Client: My target is a PilT domain protein from Bacillota, possibly just one domain of it. What is the site like?

Consultant: It is mostly helical, with hydrophobic side chains bordered by charged ones. Every structure and outcome here comes from computational prediction of the interface, with nothing measured.

Client: The target sequence is: MKILIDTNIILDVLLNRRPFVEKSARLFELAEKEKLEAFITSNSVTDIVYILRKAYRMEEIRNYLLIMFGFIKILNVAANDVVSALKMDVKDFEDAIIMQCAKQNGMDIIVSRNKKDFAGSPVKCLTVDEWYNEYCSNY

The starting nanobody, numbered sequentially along its chain, is: EVQLVESGGGLVQAGGSLRLSCVASGIEKLSLFLAWYRQPPGNERDWVATIMFSRPQQADSVKGRFTVSRDNAKNTLYLQMNSLEPEDTATYYCWDILKRIWGQGTLVTVSS

Predicted complex (target, then binder):
């Protein structure tokens, strides 16, 4: 199963953000065990670093993200993805990029904290809770 | 309030072994990023080992002698200490990196 995550799924873990942290952490445990494939878009990584620098030193951020990216795969955002996303009738441009990349890379689902942002997505979007309840009981 | 509790310290002869354990109080779960530190008498806390997810790292001074591990079913962090030396004498602390919680410490004394 190929899962594209938004920035909040990583931030919930690294910033210990309740109530989301435990289910998001389970996603990454399964990804490390190769029970699923987790993906993030390359542009999301810059947002994550920007936010984390308020809570961690850069050396810590580098270490933590390099460990996580050992089992979370980073998808390229190509020029065609940017142009295609600009043509979509989607309010949030970053969400349009995620939808475009999910389609182009054959993702099975998108996991996000707020699936309303992905209305009309060509790839099914679940919250972390919905993903956990539907798929995690099988592991 | 959540507390981390270390156990397994004590007096041991040089060359001996000890296993330290760390648990969280109540039903609280340890985070995915955990570490062991030690404070020798009269000195600052020094890093000993870290485990992030299932991936351990050890300080050079203890590499090959100490092994950090975790048991998720028991919600327990371990430090296996082999081939102990008098220089390993310290109070050992567990540190939950993501929750930013220190343990109370357990004393390890290695006699020559």
């Amino acid at each position: 199963m190929k899962i594209l995550i938004d920035t909040n799924i990583i931030l919930d873990v690294l910033l210990n953000r309740r109530p989301f942290v435990e289910k998001s952490a389970r996603l990454f445990e399964l990804a490390e065990k190769e029970k699923l494939e987790a993906f993030i878009t390359s542009n999301s990584v810059t947002d994550i670093v920007y936010i984390l620098r308020k809570a961690y030193r850069m050396e810590e951020i580098r270490n933590y993200l390099l460990i996580m990216f050992g089992f979370i795969k980073i998808l390229n955002v190509a020029a065609n993805d940017v142009v295609s996303a600009l043509k979509m009738d989607v309010k949030d441009f970053e969400d349009a990029i995620i939808m475009q990349c999910a389609k182009q890379n054959g993702m099975d689902i998108i996991v996000s904290r707020n699936k309303k942002d992905f209305a009309g997505s060509p790839v099914k979007c679940l919250t972390v809770d919905e993903w956990y309840n539907e798929y995690c009981s099988n592991y | 309030e959540v507390q981390l509790v270390e156990s397994g310290g004590g007096l041991v002869q040089a060359g001996g072994s000890l296993r330290l354990s760390c648990v969280a109080s109540g039903i609280e779960k340890l985070s995915l990023f955990l570490a062991w530190y030690r404070q020798p008498p009269g000195n600052e806390r020094d890093w000993v080992a870290t485990i992030m997810f299932s991936r351990p790292q050890q300080a050079d001074s203890v590499k090959g002698r100490f092994t950090v591990s975790r048991d998720n079913a028991k919600n327990t962090l371990y430090l296996q200490m082999n081939s102990l030396e008098p220089e390993d004498t310290a109070t050992y602390y567990c540190w939950d990196i993501l929750k930013r919680i220190w343990g109370q410490g357990t004393l390890v004394t290695v006699s020559s």

What happens with F53->W in CDR2? Does that variant bind more tightly?

Consultant: No, it is predicted to bind less tightly. Binder F53 rests against target F28, E32, M68 and F71. Tryptophan keeps those neighbours and adds I67, so the contacts don't explain the loss, though the larger ring may fit awkwardly. The template, meaning the best design so far, remains the starting one.

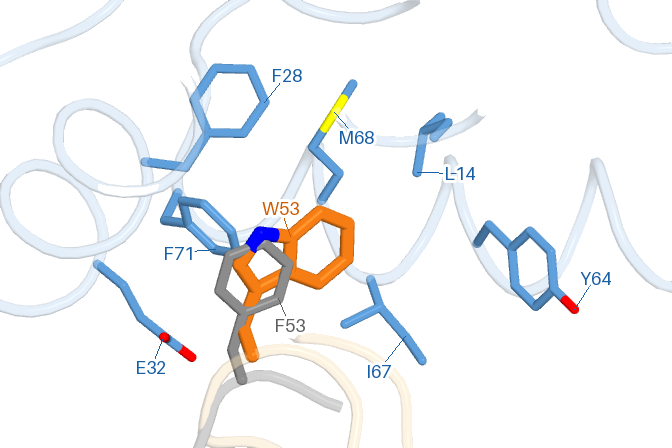
F53->W, with the old side chain gray, the new one orange, and target residues including F28, E32, M68 and F71 blue. Only one of the repeated predictions is pictured each time, with dashes for its possible hydrogen bonds; the description keeps to bonds found in a majority of the models.

Client: How would S54->G, next door, change engagement with the target?

Consultant: It greatly weakens predicted engagement. Binder S54 hydrogen-bonds to target E32 through both backbone and side chain, while the variant has no reliable pose. Glycine removes the hydroxyl and may also loosen the loop.

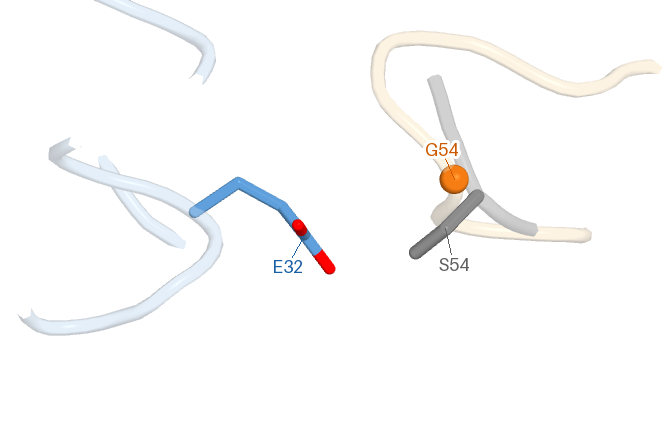
S54->G beside target E32.

Client: Does a step combining M52->S, R55->Q and R100->F raise, lower or preserve binding?

Consultant: It lowers predicted binding sharply. In the template's CDR2, M52 lies against target Y64 and I67, and R55 forms a salt bridge with target E32. In CDR3, R100 hydrogen-bonds to the backbone of target A55. The variant cannot be placed with confidence, and this step alone cannot divide the blame.

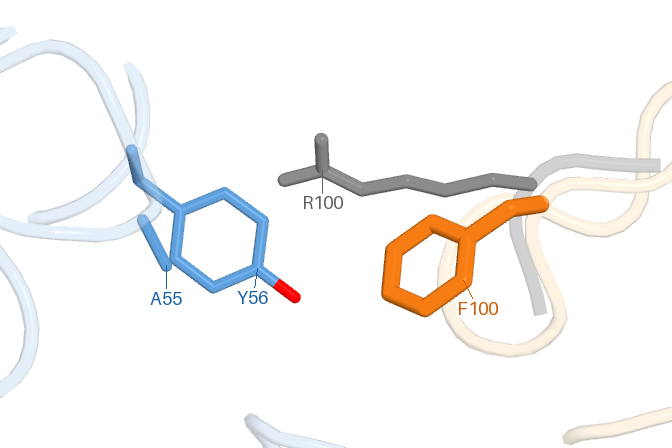
R100->F near target A55 and Y56, with the variant laid onto the earlier design's pose.

Client: Does the I97->G variant, in CDR3, bind more tightly than the template?

Consultant: No, the prediction is much weaker binding, with no dependable pose. Binder I97 only grazes target Y64, which hardly explains so large a loss. Its branched side chain may help hold CDR3 in shape.

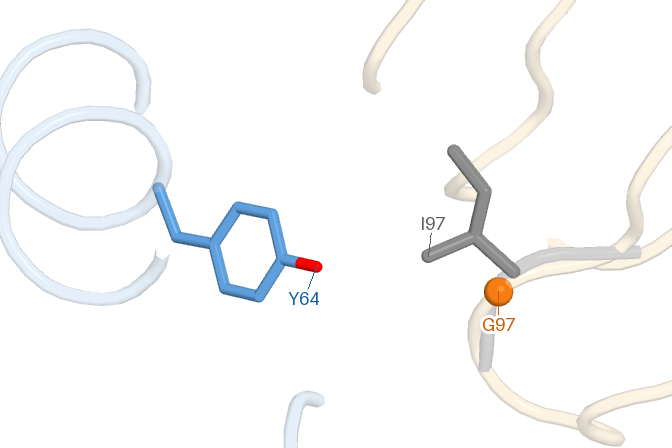
I97->G beside target Y64.

Client: What would S54->R do to engagement?

Consultant: Modelled engagement becomes far weaker. Arginine keeps the backbone hydrogen bond to target E32, adds a salt bridge there and touches target K33, but serine's side-chain hydrogen bond is gone. A small polar group seems to suit this spot better than a long, complementary charge.

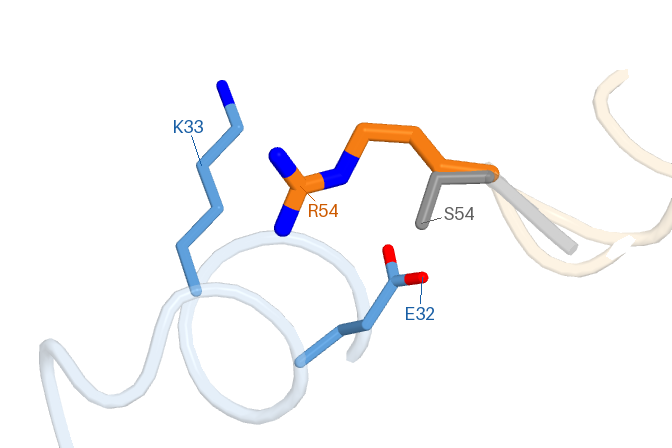
S54->R with target E32 and K33.

Client: Which way does L32->Y, in CDR1, move binding?

Consultant: It raises predicted binding, and this variant becomes the template. Tyrosine keeps leucine's packing against target A25 and E29 and adds a hydrogen bond to E29, plausibly suiting this partly polar surface. Among other adjustments, binder Q57 gains a hydrogen bond to target N63.

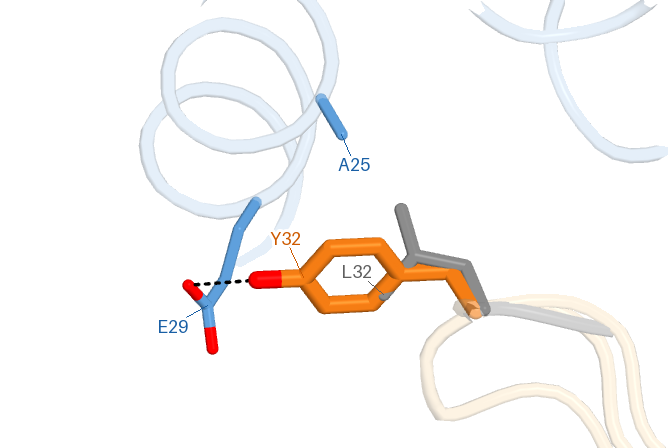
L32->Y with target A25 and E29.

Client: Does Q57->R, in CDR2, give a tighter binder than this template?

Consultant: No, it is expected to bind less tightly. Arginine retains the hydrogen bond to target N63 and adds packing against N63, L66 and I67, but the pose shifts. Binder E28 loses its salt bridge to target R18, and binder F33 leaves target Y64 for V13 and F28. The losses apparently outweigh the gains.

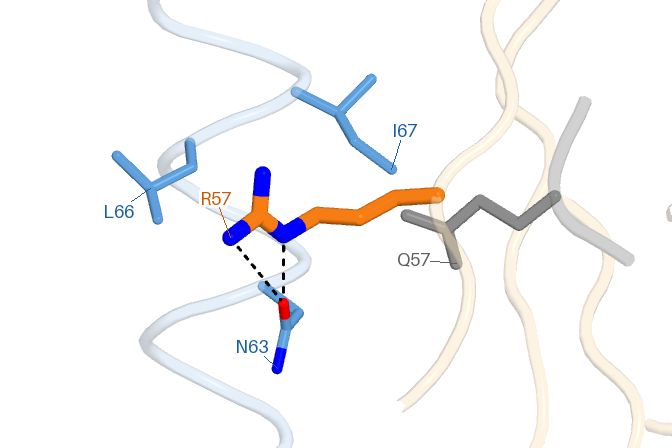
Q57->R with target N63, L66 and I67.

Client: How does engagement respond to L98->V in CDR3?

Consultant: It weakens in the prediction. Leucine sits against target V13 and L14, whereas the shorter valine only brushes V13, N16 and V21, suggesting too little reach in this pose. The salt bridge to target R18 and the hydrogen bond to target E29 also disappear.

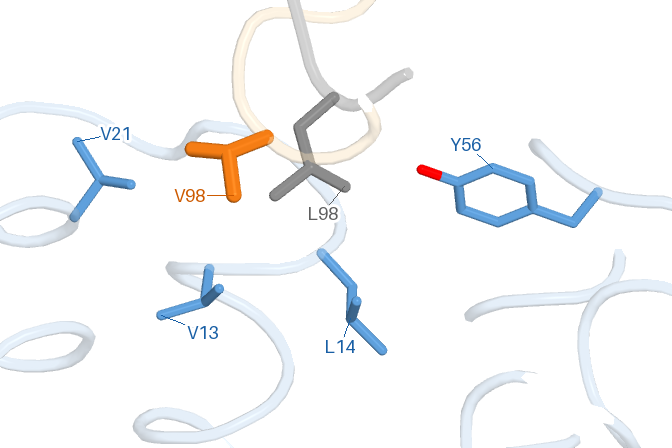
L98->V with target V13, L14, V21 and Y56.

Client: Does P56->W, in CDR2, raise, lower or preserve binding?

Consultant: It lowers computed binding. Proline makes no consistent contact, and tryptophan only skims target I67. The pose shifts, making some new contacts but again breaking those links to target R18 and E29, which may explain the loss.

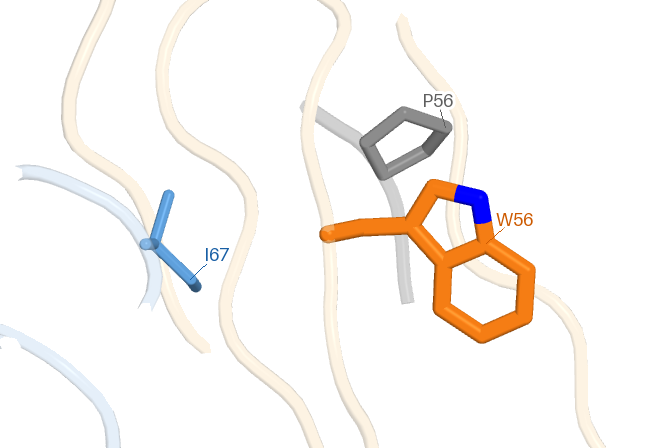
P56->W beside target I67.

Client: Is binding tighter with R100->G?

Consultant: No, it is predicted to be far weaker, and the pose becomes uncertain. Glycine cannot supply arginine's hydrogen bond to the backbone of target A55, which may anchor CDR3 in this arrangement.

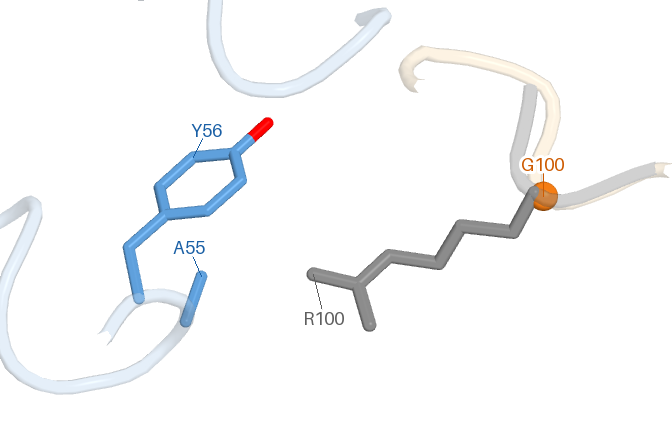
R100->G near target A55 and Y56, with the variant laid onto the earlier design's pose.

Client: How would S54->N affect engagement?

Consultant: It weakens modelled engagement. Asparagine keeps both kinds of hydrogen bond to target E32 and adds packing, so the contacts give no clear reason. With glycine and arginine also behind, serine may offer the best balance of size and polarity.

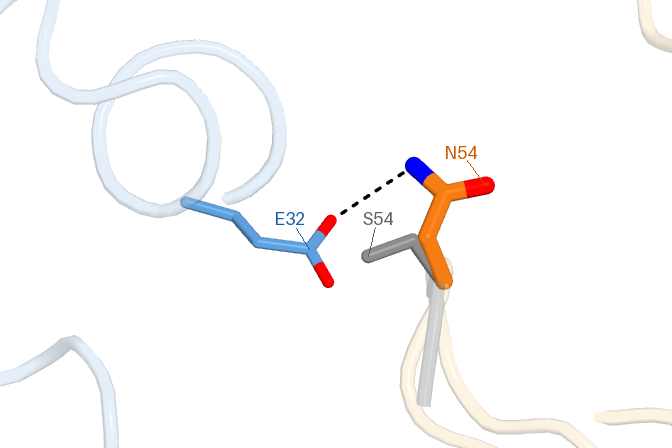
S54->N beside target E32.

Client: What does a step combining Q57->R, L98->V and R100->G do to binding?

Consultant: It raises predicted binding, and all three join Y32 in the template, although each loses alone. The pose shifts. Binder V98 now lies against target V21 and A25, instead of leucine's V13 and L14, and its backbone hydrogen-bonds to target N16. Binder G100 just brushes N16, with the bond to target A55 gone. Binder R57 keeps the bond to target N63 and adds packing on L66 and I67, while binder F33 gains target V13, A25 and F28.

The links to target R18 and E29 break here too, so neither is indispensable. Perhaps the smaller CDR3 side chains let the binder settle into a pose that suits the new arginine, but no single change can take the credit.

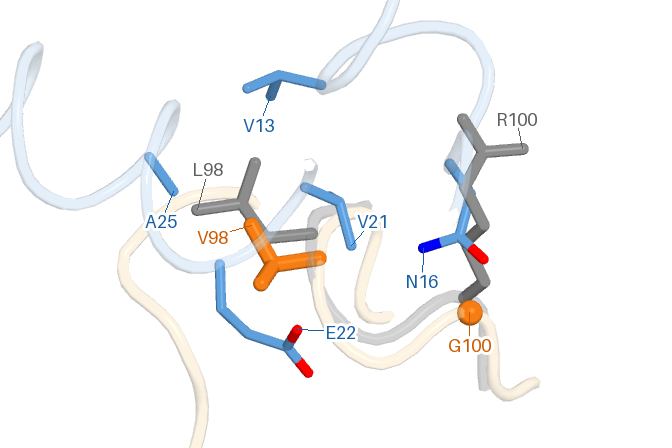
L98->V and R100->G with target V13, N16, V21, E22 and A25, with the old binder laid onto the new pose.

Client: On this template, does the P56->W variant bind more tightly?

Consultant: Yes, it is predicted to, and the change is carried forward. Both proline and tryptophan only graze target I67, so the benefit is probably indirect. Binder M52 gains target F71, and binder R55 trades packing on target E32 and I67 for packing on G70 and a hydrogen bond to its backbone. The same change loses on the earlier template, so its value depends on its surroundings.

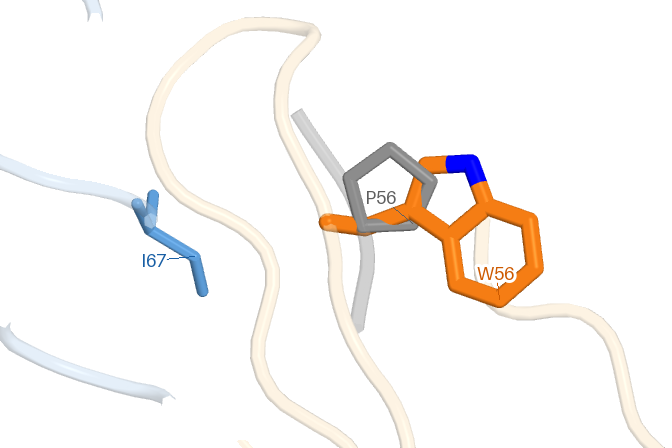
P56->W beside target I67.

Client: How would F53->P alter engagement?

Consultant: It weakens computed engagement severely. Phenylalanine spans target F28, E29, E32 and F71, while proline reaches only E32. Binder M52 also loses target Y64 and M68. Proline removes the aromatic surface and may distort the loop.

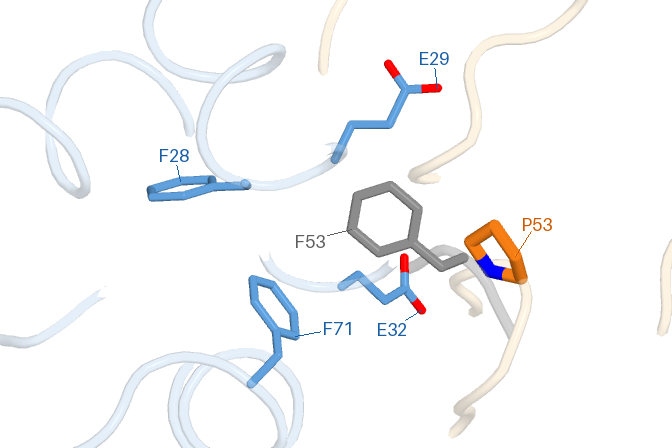
F53->P with target F28, E29, E32 and F71.

Client: Does Y32->N raise, lower or preserve binding?

Consultant: It roughly preserves predicted binding, and the template keeps Y32. In this pose tyrosine leans on target E29 without a hydrogen bond, and asparagine scarcely reaches it. That packing seems to contribute little.

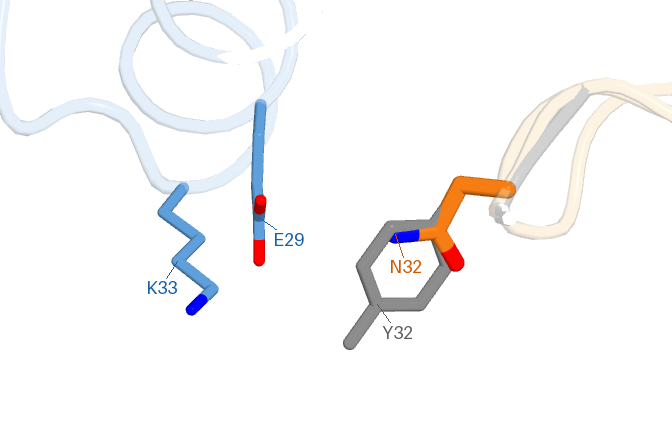
Y32->N with target E29 and K33.

Client: Which design is best overall?

Consultant: The one carrying L32->Y, P56->W, Q57->R, L98->V and R100->G. It is predicted to bind far better than the start, with a confidently modelled interface.

Its sequence is: EVQLVESGGGLVQAGGSLRLSCVASGIEKLSYFLAWYRQPPGNERDWVATIMFSRWRQADSVKGRFTVSRDNAKNTLYLQMNSLEPEDTATYYCWDIVKGIWGQGTLVTVSS

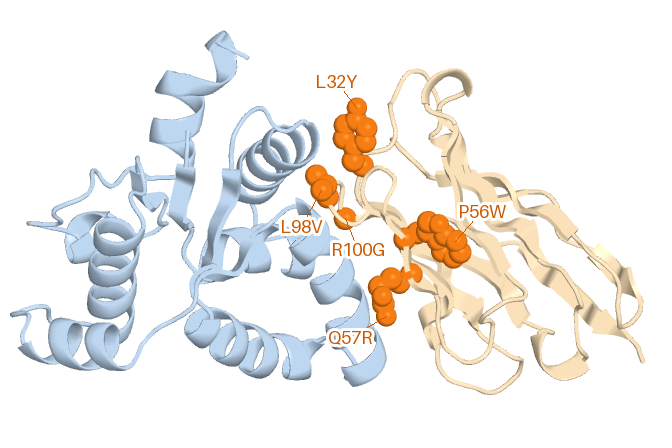
The whole final complex, with the target pale blue, the binder pale orange and the changed side chains as orange spheres.

Client: So what does this target want from a binder?

Consultant: The predictions favor a hydrophobic centre, with binder F33, M52, F53 and I97 covering target V13, F28, Y64, I67 and F71. Around it they favor polar links, from binder R55 to target E32 and G70, from binder R57 to target N63, and from the backbone of binder V98 to target N16 and R18. The framework joins in, though no step tests it: binder Y37 and W47 meet target E60 and Y64, and binder E44 and D46 pair with target R57.

On the binder, the predictions favor phenylalanine at 53 over tryptophan or proline, serine at 54 over glycine, arginine or asparagine, and isoleucine at 97 over glycine. Position 32 tolerates asparagine in the final pose. They favor R57, V98 and G100 as a set, with W56 added on that background, and argue against introducing any of those four alone.